# Minibinder variants against a PAS domain-containing protein

The target is a PAS domain-containing protein from Alphaproteobacteria.

Target sequence: MGSIEGEPMLSGTALRHQMILPEQQFLYDYWRSKCRNGQLPRREDIDPADIYQHLPMISIIEVCAETLVKTDVRRYKYRLAGTGFWDMYEAEITGQYIDELPIGCRCDYWHRVLGRIMDKRRPSAGVTKPGTPLRAHLAQFWIRLPLSEDGVNVSSILGFDHLVKYSEMPQNLSEPQRISA

Starting binder sequence: NLFKEGMTEKEKLEEILKRYQDELEDLESGLIFYIFSNDPKKDQEYKQILIESTKKEIEETKEKIKKA

This is the structural model for those sequences.
């Protein structure tokens, strides 16, 4: 009479299909290993030594409360961004708000993604276009993982991004992928 | 472990169901999409496969909840 299906995040088939790249799967599994007793990890639970090969494309995003208190007016700020984001944005983005980046309609995309993570307190992953003109030939595979100082309320979001040329896209995208055990 | 200590099997299944329902909403709303070789037809086919797979998981989870 034990558990039949495991944990919600492990058995979530749609999220697993959204994590096409091994790097997305690795970071999801790492983040999950830091969850305890139903609680989200703290930022300090993420050890750079455990993920050192990915650090150039790691970011920490904080939600900033402005004078407007409604959730639909949240602003998101890069507290930290790895060195690889210079190639992606052609700028240092640490300290910048997402709404200040030259990414066009991707600004609304990211506000939707991050807002949903704040509200649902759950990870999200996917693929989109970068939104900068010089990167139109690339797909941006991403994962966003909530972090919490009290284990429940999201205070920051761990990000990872990987740019892939269309000629190097995984060839079996026509079938759902499953996360290996 | 993402489950709180002391959750019943039914409560765990209900959390799994909420997860799948949220993911279906994200897929159908266009929040999540995939780019496949700049071929919109293949991108749409893949999206439809994910939607159908997620709907299947929802129904299977609902059946497990009835049995719990």
């Amino acid at each position: 009479m034990g558990s039949i299906e495991g944990e919600p995040m492990l058995s979530g088939t749609a999220l697993r299909h959204q994590m096409i790249l091994p790097e997305q799967q690795f970071l999801y599994d790492y983040w999950r290993s830091k969850c305890r007793n139903g609680q989200l990890p703290r930022r300090e639970d993420i050890d750079p030594a455990d993920i050192y090969q990915h650090l150039p494309m790691i970011s920490i995003i904080e939600v900033c409360a402005e004078t407007l208190v409604k959730t639909d007016v949240r602003r998101y700020k890069y507290r930290l961004a790895g060195t690889g984001f210079w190639d992606m944005y052609e700028a240092e983005i640490t300290g910048q708000y997402i709404d200040e980046l030259p990414i066009g309609c991707r600004c609304d995309y990211w506000h939707r993604v991050l807002g949903r993570i704040m509200d649902k307190r759950r990870p999200s992953a996917g693929v989109t276009k970068p939104g900068t003109p010089l990167r139109a030939h690339l797909a941006q595979f991403w994962i966003r993982l909530p972090l919490s100082e009290d284990g429940v309320n999201v205070s920051s979001i761990l990000g990872f991004d990987h740019l892939v040329k269309y000629s190097e896209m995984p060839q079996n995208l026509s079938e759902p992928q499953r996360i290996s055990a | 472990n993402l489950f709180k200590e002391g959750m019943t099997e039914k409560e765990k299944l209900e959390e799994i169901l909420k997860r799948y329902q949220d993911e279906l909403e994200d897929l159908e709303s266009g929040l999540i999409f995939y780019i496949f070789s700049n071929d919109p037809k293949k991108d749409q086919e893949y999206k439809q496969i994910l939607i159908e797979s997620t709907k299947k998981e929802i129904e299977e989870t609902k059946e497990k909840i009835k049995k719990a």

All structures and changes in binding described here come from computation, not measurement.

## 1. Y34K/Y46D

Two binder tyrosines, Y34 in a loop and Y46 in helix 2, become charged. Their original contacts are unknown because the starting design cannot be placed reliably on the target. The variant ranks lower, leaving the start as the running best. Its placement is also uncertain, so no contact explains the result.

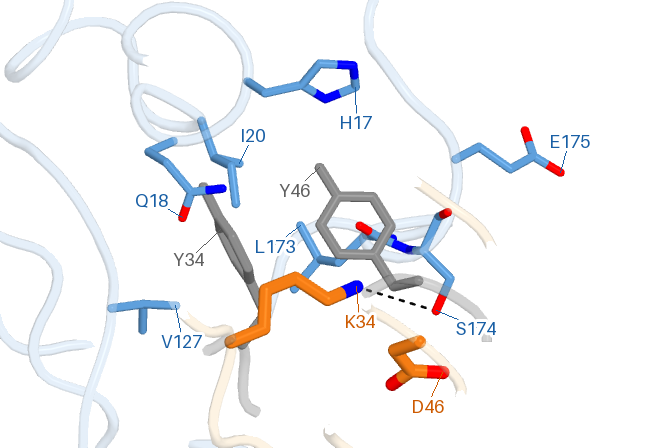
Y34K/Y46D near target H17, I20, V127 and E175, with old side chains gray, new ones orange and target residues blue. Dashes in these pictures mark polar contacts in a single prediction; a bond that most other predictions lack is treated as absent in the text.

## 2. F33Q

Binder loop residue F33, whose partners are likewise unknown, becomes glutamine. This variant ranks higher and becomes the running best. Q33 hydrogen-bonds to target R106 and rests against target Y109, suggesting that the site suits an amide, which can accept a hydrogen bond from arginine.

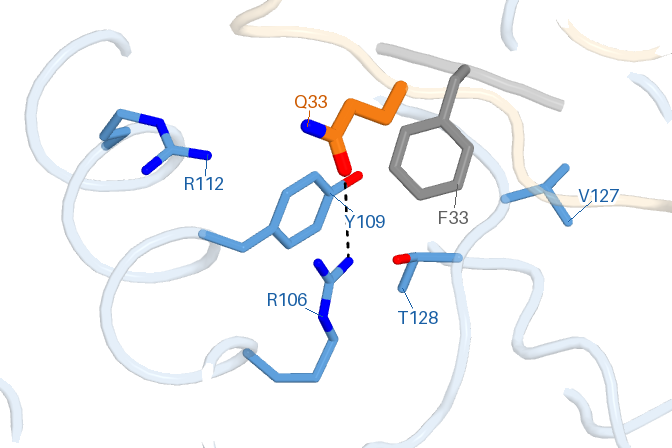
F33Q with target R106, Y109, V127 and T128.

## 3. S53K

Lysine replaces S53 in binder helix 2, which packs against target H17 and hydrogen-bonds to it. The variant ranks far higher, and the swap is carried forward. K53 keeps only the packing, which hardly explains the gain. The benefit may lie in the binder loop: L31 now meets target V113, I32 meets target W142, and the Q33 backbone bonds to that of target V127, although Y34 and I35 give up some packing.

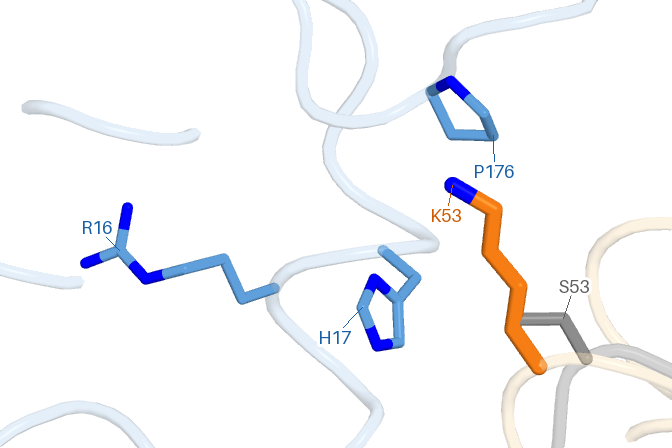
S53K beside target R16, H17 and P176.

## 4. L31M

Binder loop residue L31, lying against target R112, V113 and R116, becomes methionine. The result ranks lower than the running best. M31 still touches the arginines but loses V113, so branched leucine probably fits this hydrophobic spot better than a flexible, unbranched chain.

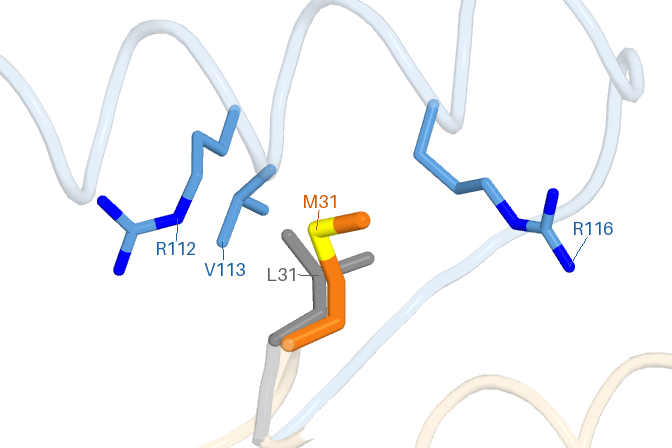
L31M with target R112, V113 and R116.

## 5. Q33N

This swap shortens binder Q33, which hydrogen-bonds to target R106 and T128, leans on Y109 and pairs with the V127 backbone. The variant ranks far lower. N33 only grazes target Y109, V127 and T128. Since the amide is retained, the likely problem is that it no longer reaches its partners.

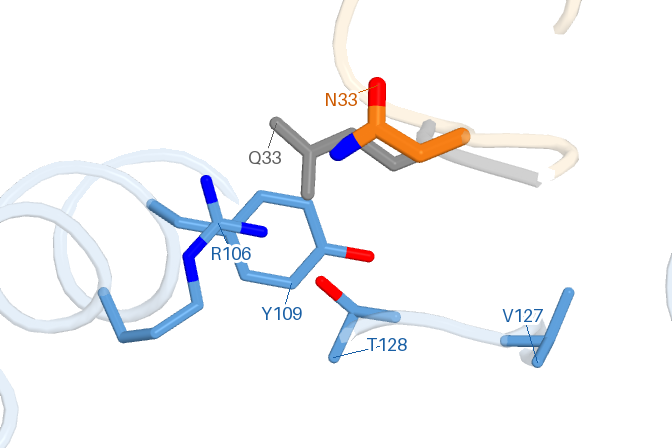
Q33N among target R106, Y109, V127 and T128.

## 6. N1G/I35N

Binder N1, at the chain's start, makes backbone hydrogen bonds with target C35, N37 and G38. Binder loop residue I35 packs against target K129 and bonds through its backbone to V127 and Y166. With both swapped, the design ranks far lower. G1 loses the terminal bonds, while N35 bonds to target T128 and binder Q33 loses its bonds to T128 and V127. A looser terminus or competition for T128 could be responsible.

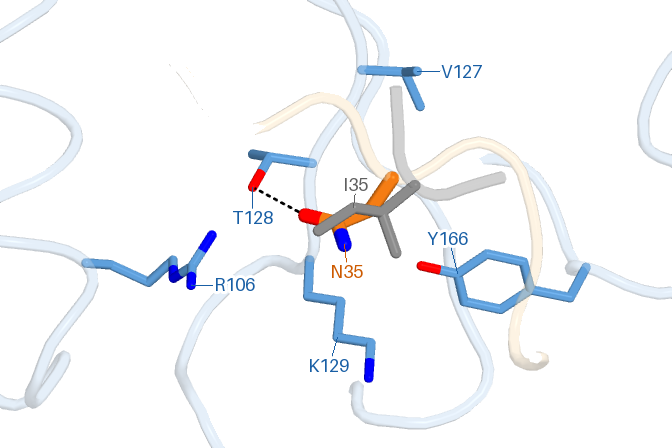
I35N near target V127, T128, K129 and Y166.

## 7. E57Y

In binder helix 2, tyrosine replaces E57, a hydrogen-bond partner of target H17. The rank is essentially unchanged, and the running best keeps glutamate. Y57 lies against target R178 instead, perhaps trading one modest contact for another.

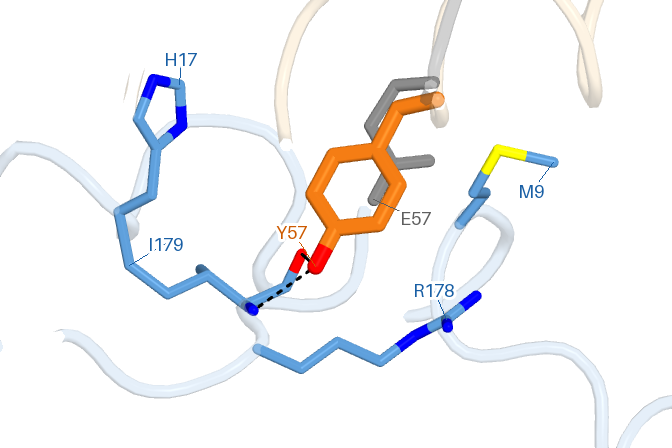
E57Y with target M9, H17, R178 and I179.

## 8. I32N/T54M

These swaps alter binder loop residue I32, which contacts target W142, and helix 2 residue T54, which just brushes target A14. Together they rank far lower. N32 hydrogen-bonds to target Q18 and S124, and M54 finds no lasting partner. Polar bonds may be a poor substitute for covering the tryptophan, though neither swap is tested alone.

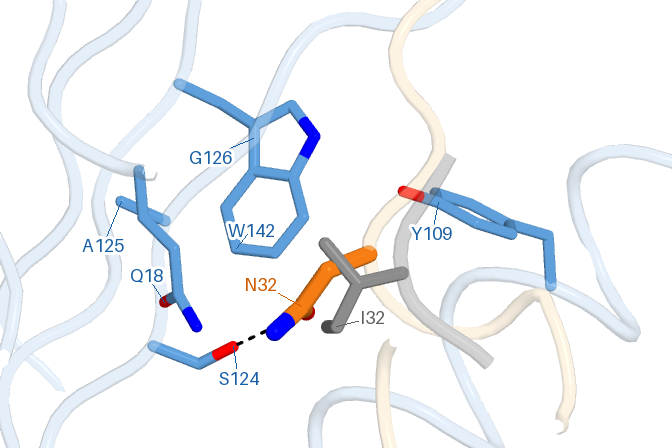
I32N near target Q18, S124 and W142.

## 9. K18E

The charge is reversed at K18 in binder helix 1, which sits near the similarly positive target K120. The variant ranks about level with the running best and is not retained. E18 makes no persistent target contact, suggesting that the original repulsion costs little.

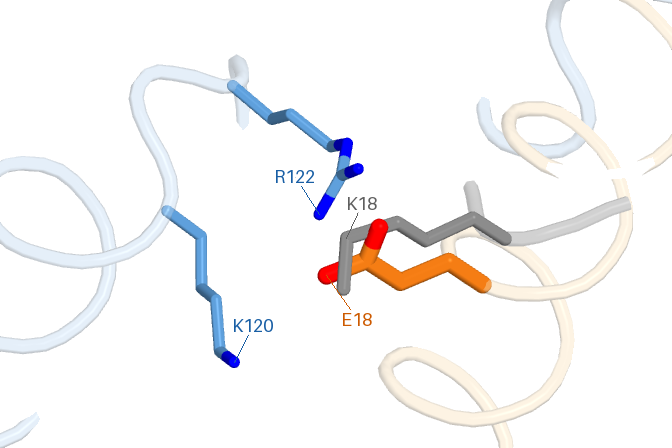
K18E beside target K120 and R122.

## 10. E25K

E25 in binder helix 1, salt-bridged to target R116, becomes lysine. This design ranks far lower and can no longer be positioned with confidence. Replacing an attraction to arginine with a repulsion is the probable cause.

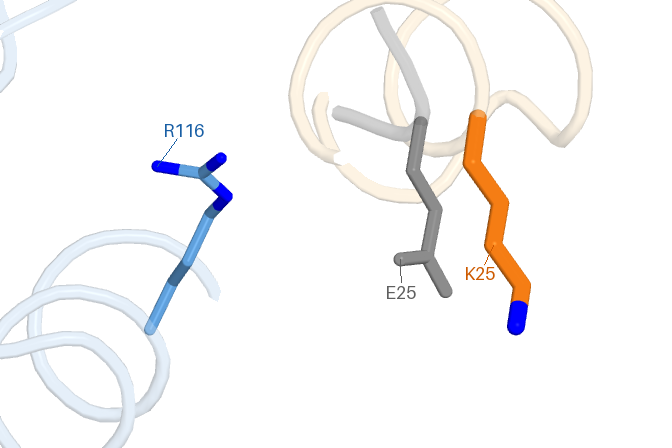
E25K with target R116.

## 11. R19M/E23D

Both swaps fall in binder helix 1. R19 rests on target R122, while E23 lies along target T13, A14 and L15, hydrogen-bonding to T13 and the A14 backbone. The pair ranks higher and is carried forward. M19 keeps the R122 contact, and D23 retains only packing with A14. Binder D22 moves its salt bridge from target K120 to R116, and binder D26 takes up K120. Removing a positive charge beside this basic patch may help, but the credit cannot be divided between the swaps.

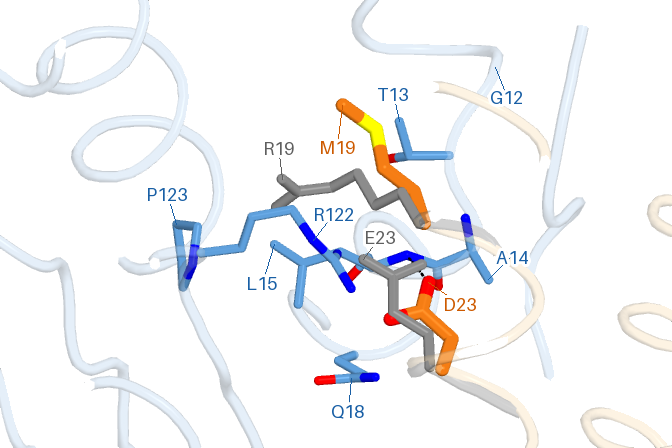
R19M/E23D near target T13, A14, L15 and R122.

## 12. D23V

Valine replaces binder D23, which sits against target A14. The variant ranks lower. V23 only skims target A14, L15 and Q18; binder D26 loses its bridge to target K120, and binder F36 leaves target I20 and V127. A beta-branched, nonpolar residue may seat helix 1 less well.

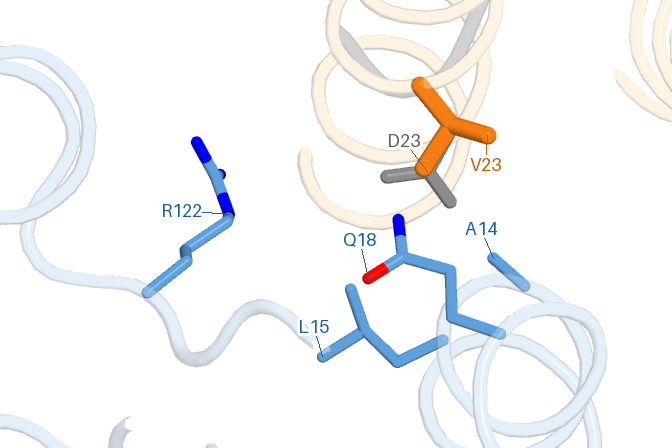
D23V with target A14, L15, Q18 and R122.

## 13. S37L

Binder loop residue S37, in marginal contact with target Y166, becomes leucine. The design ranks far lower. L37 makes only glancing contact with target Y166, M169 and Q171, and the binder shifts, breaking the salt bridges from its D22 and D26 to target R116 and K120. The added bulk seems hard to accommodate.

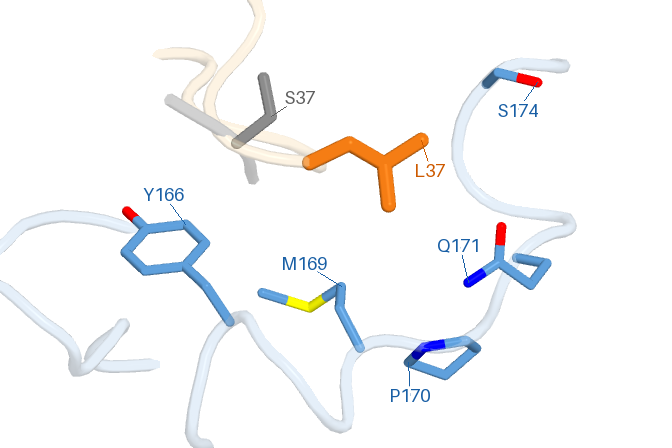
S37L near target Y166, M169 and Q171.

## 14. Y46D

Binder Y46, which lies on target E175 and P176, becomes aspartate, this time alone. The rank hardly moves, and the running best keeps tyrosine. D46 contacts target S174 as the binder shifts, gaining helix 1 contacts and losing some at its N-terminus. These changes may offset each other. The result hints that Y34K caused the drop in variant 1, although the background differs.

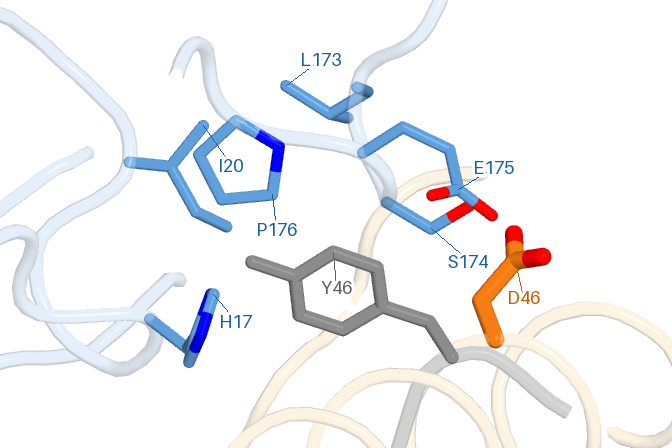
Y46D beside target S174, E175 and P176.

## 15. D23Y/Y46R

Binder D23, against target A14, becomes tyrosine, and binder Y46, against target E175 and P176, becomes arginine. The combination ranks far lower. Y23 reaches target H17 and Q18, and R46 extends along target L173 through P176. Meanwhile, binder D26 and I32 lose their contacts with target K120 and W142, respectively. The large ring may displace helix 1, but R46 could also contribute.

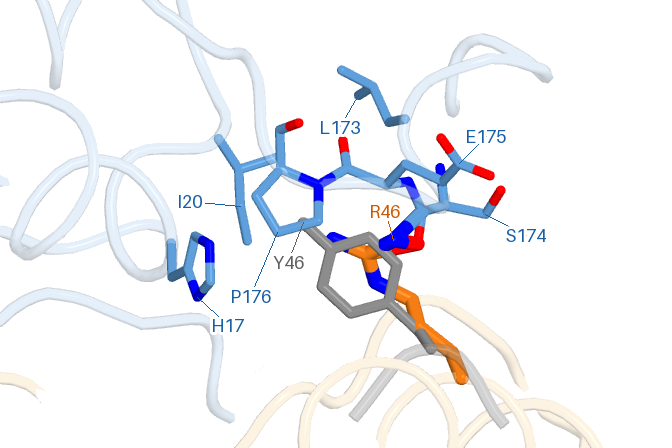
Y46R with target L173, S174, E175 and P176.

## 16. L2F/S37N

Larger side chains replace binder L2, nestled against target W31, R32 and C35, and binder S37, which scarcely reaches target Y166. This variant ranks lower. F2 keeps the same partners and N37 bonds to the target S174 backbone, but binder Y34 loses target I20 and binder Y46 loses target E175. Crowding at position 37 would agree with variant 13, though L2F cannot be excluded.

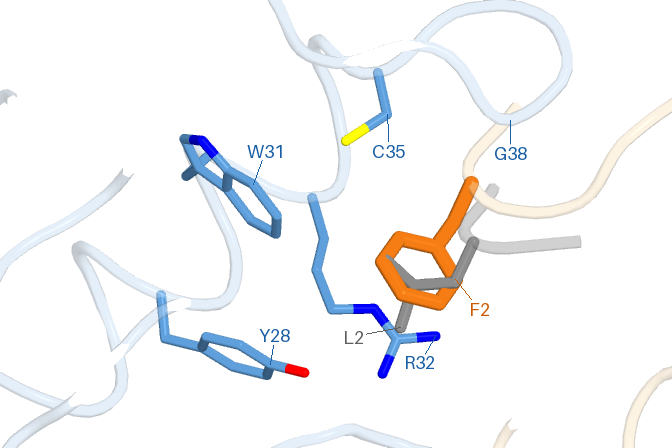
L2F near target Y28, W31, R32 and C35.

## 17. I32V/Q33L

Adjacent binder loop residues change: I32, which touches target W142, and Q33, whose partners are target R106, Y109, V127 and T128. The variant ranks far lower than the running best. V32 leaves W142, and L33 keeps only the backbone bond to V127. The binder also shifts and sheds N-terminal contacts. Lost hydrophobic reach and lost polar bonds are both plausible causes.

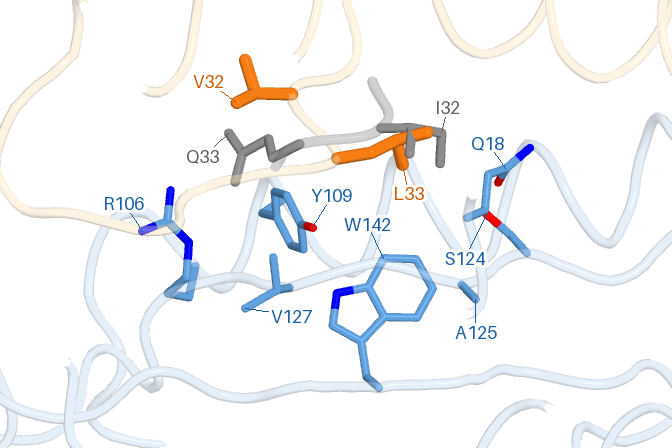
I32V/Q33L among target R106, Y109, V127 and W142.

## Final design and what the predictions favor

The best design overall is variant 11, which carries R19M/E23D/F33Q/S53K. It ranks far higher than the start and has a confidently predicted interface.

Final binder sequence: NLFKEGMTEKEKLEEILKMYQDDLEDLESGLIQYIFSNDPKKDQEYKQILIEKTKKEIEETKEKIKKA

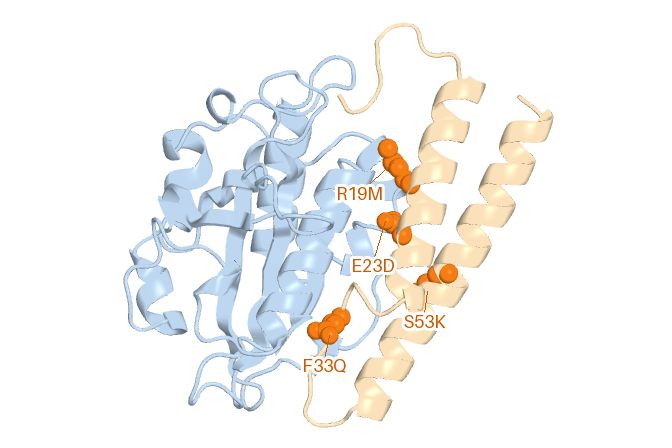
The final complex, with the target pale blue, the binder pale orange and the R19M/E23D/F33Q/S53K side chains as orange spheres.

Predicted binding centers on binder loop positions 31 to 36. The predictions favor leucine at 31 against target V113, and glutamine at 33, long and polar enough to bond with target R106 and T128. Isoleucine appears preferable at 32 and 35, against target W142 and K129, though that evidence comes from paired swaps. The loop backbone pairs with target V127, while the binder's aromatic Y34 and F36 cover target I20.

On helix 1, the predictions favor acidic residues facing target R116, K120 and R122. Binder E25 has the clearest support, with D22 and D26 adding salt bridges, and M19 and D23 are favored as a pair. The binder's N-terminus adds backbone bonds to target C35, N37 and G38. Lysine is favored over serine at binder position 53, although direct contacts do not explain why.

Binder positions 18, 46 and 57 tolerate the single swaps tried. The changes to avoid, by these predictions, are a positive charge at 25, methionine at 31, a shorter or nonpolar side chain at 33, valine and possibly tyrosine at 23, and extra bulk at 37.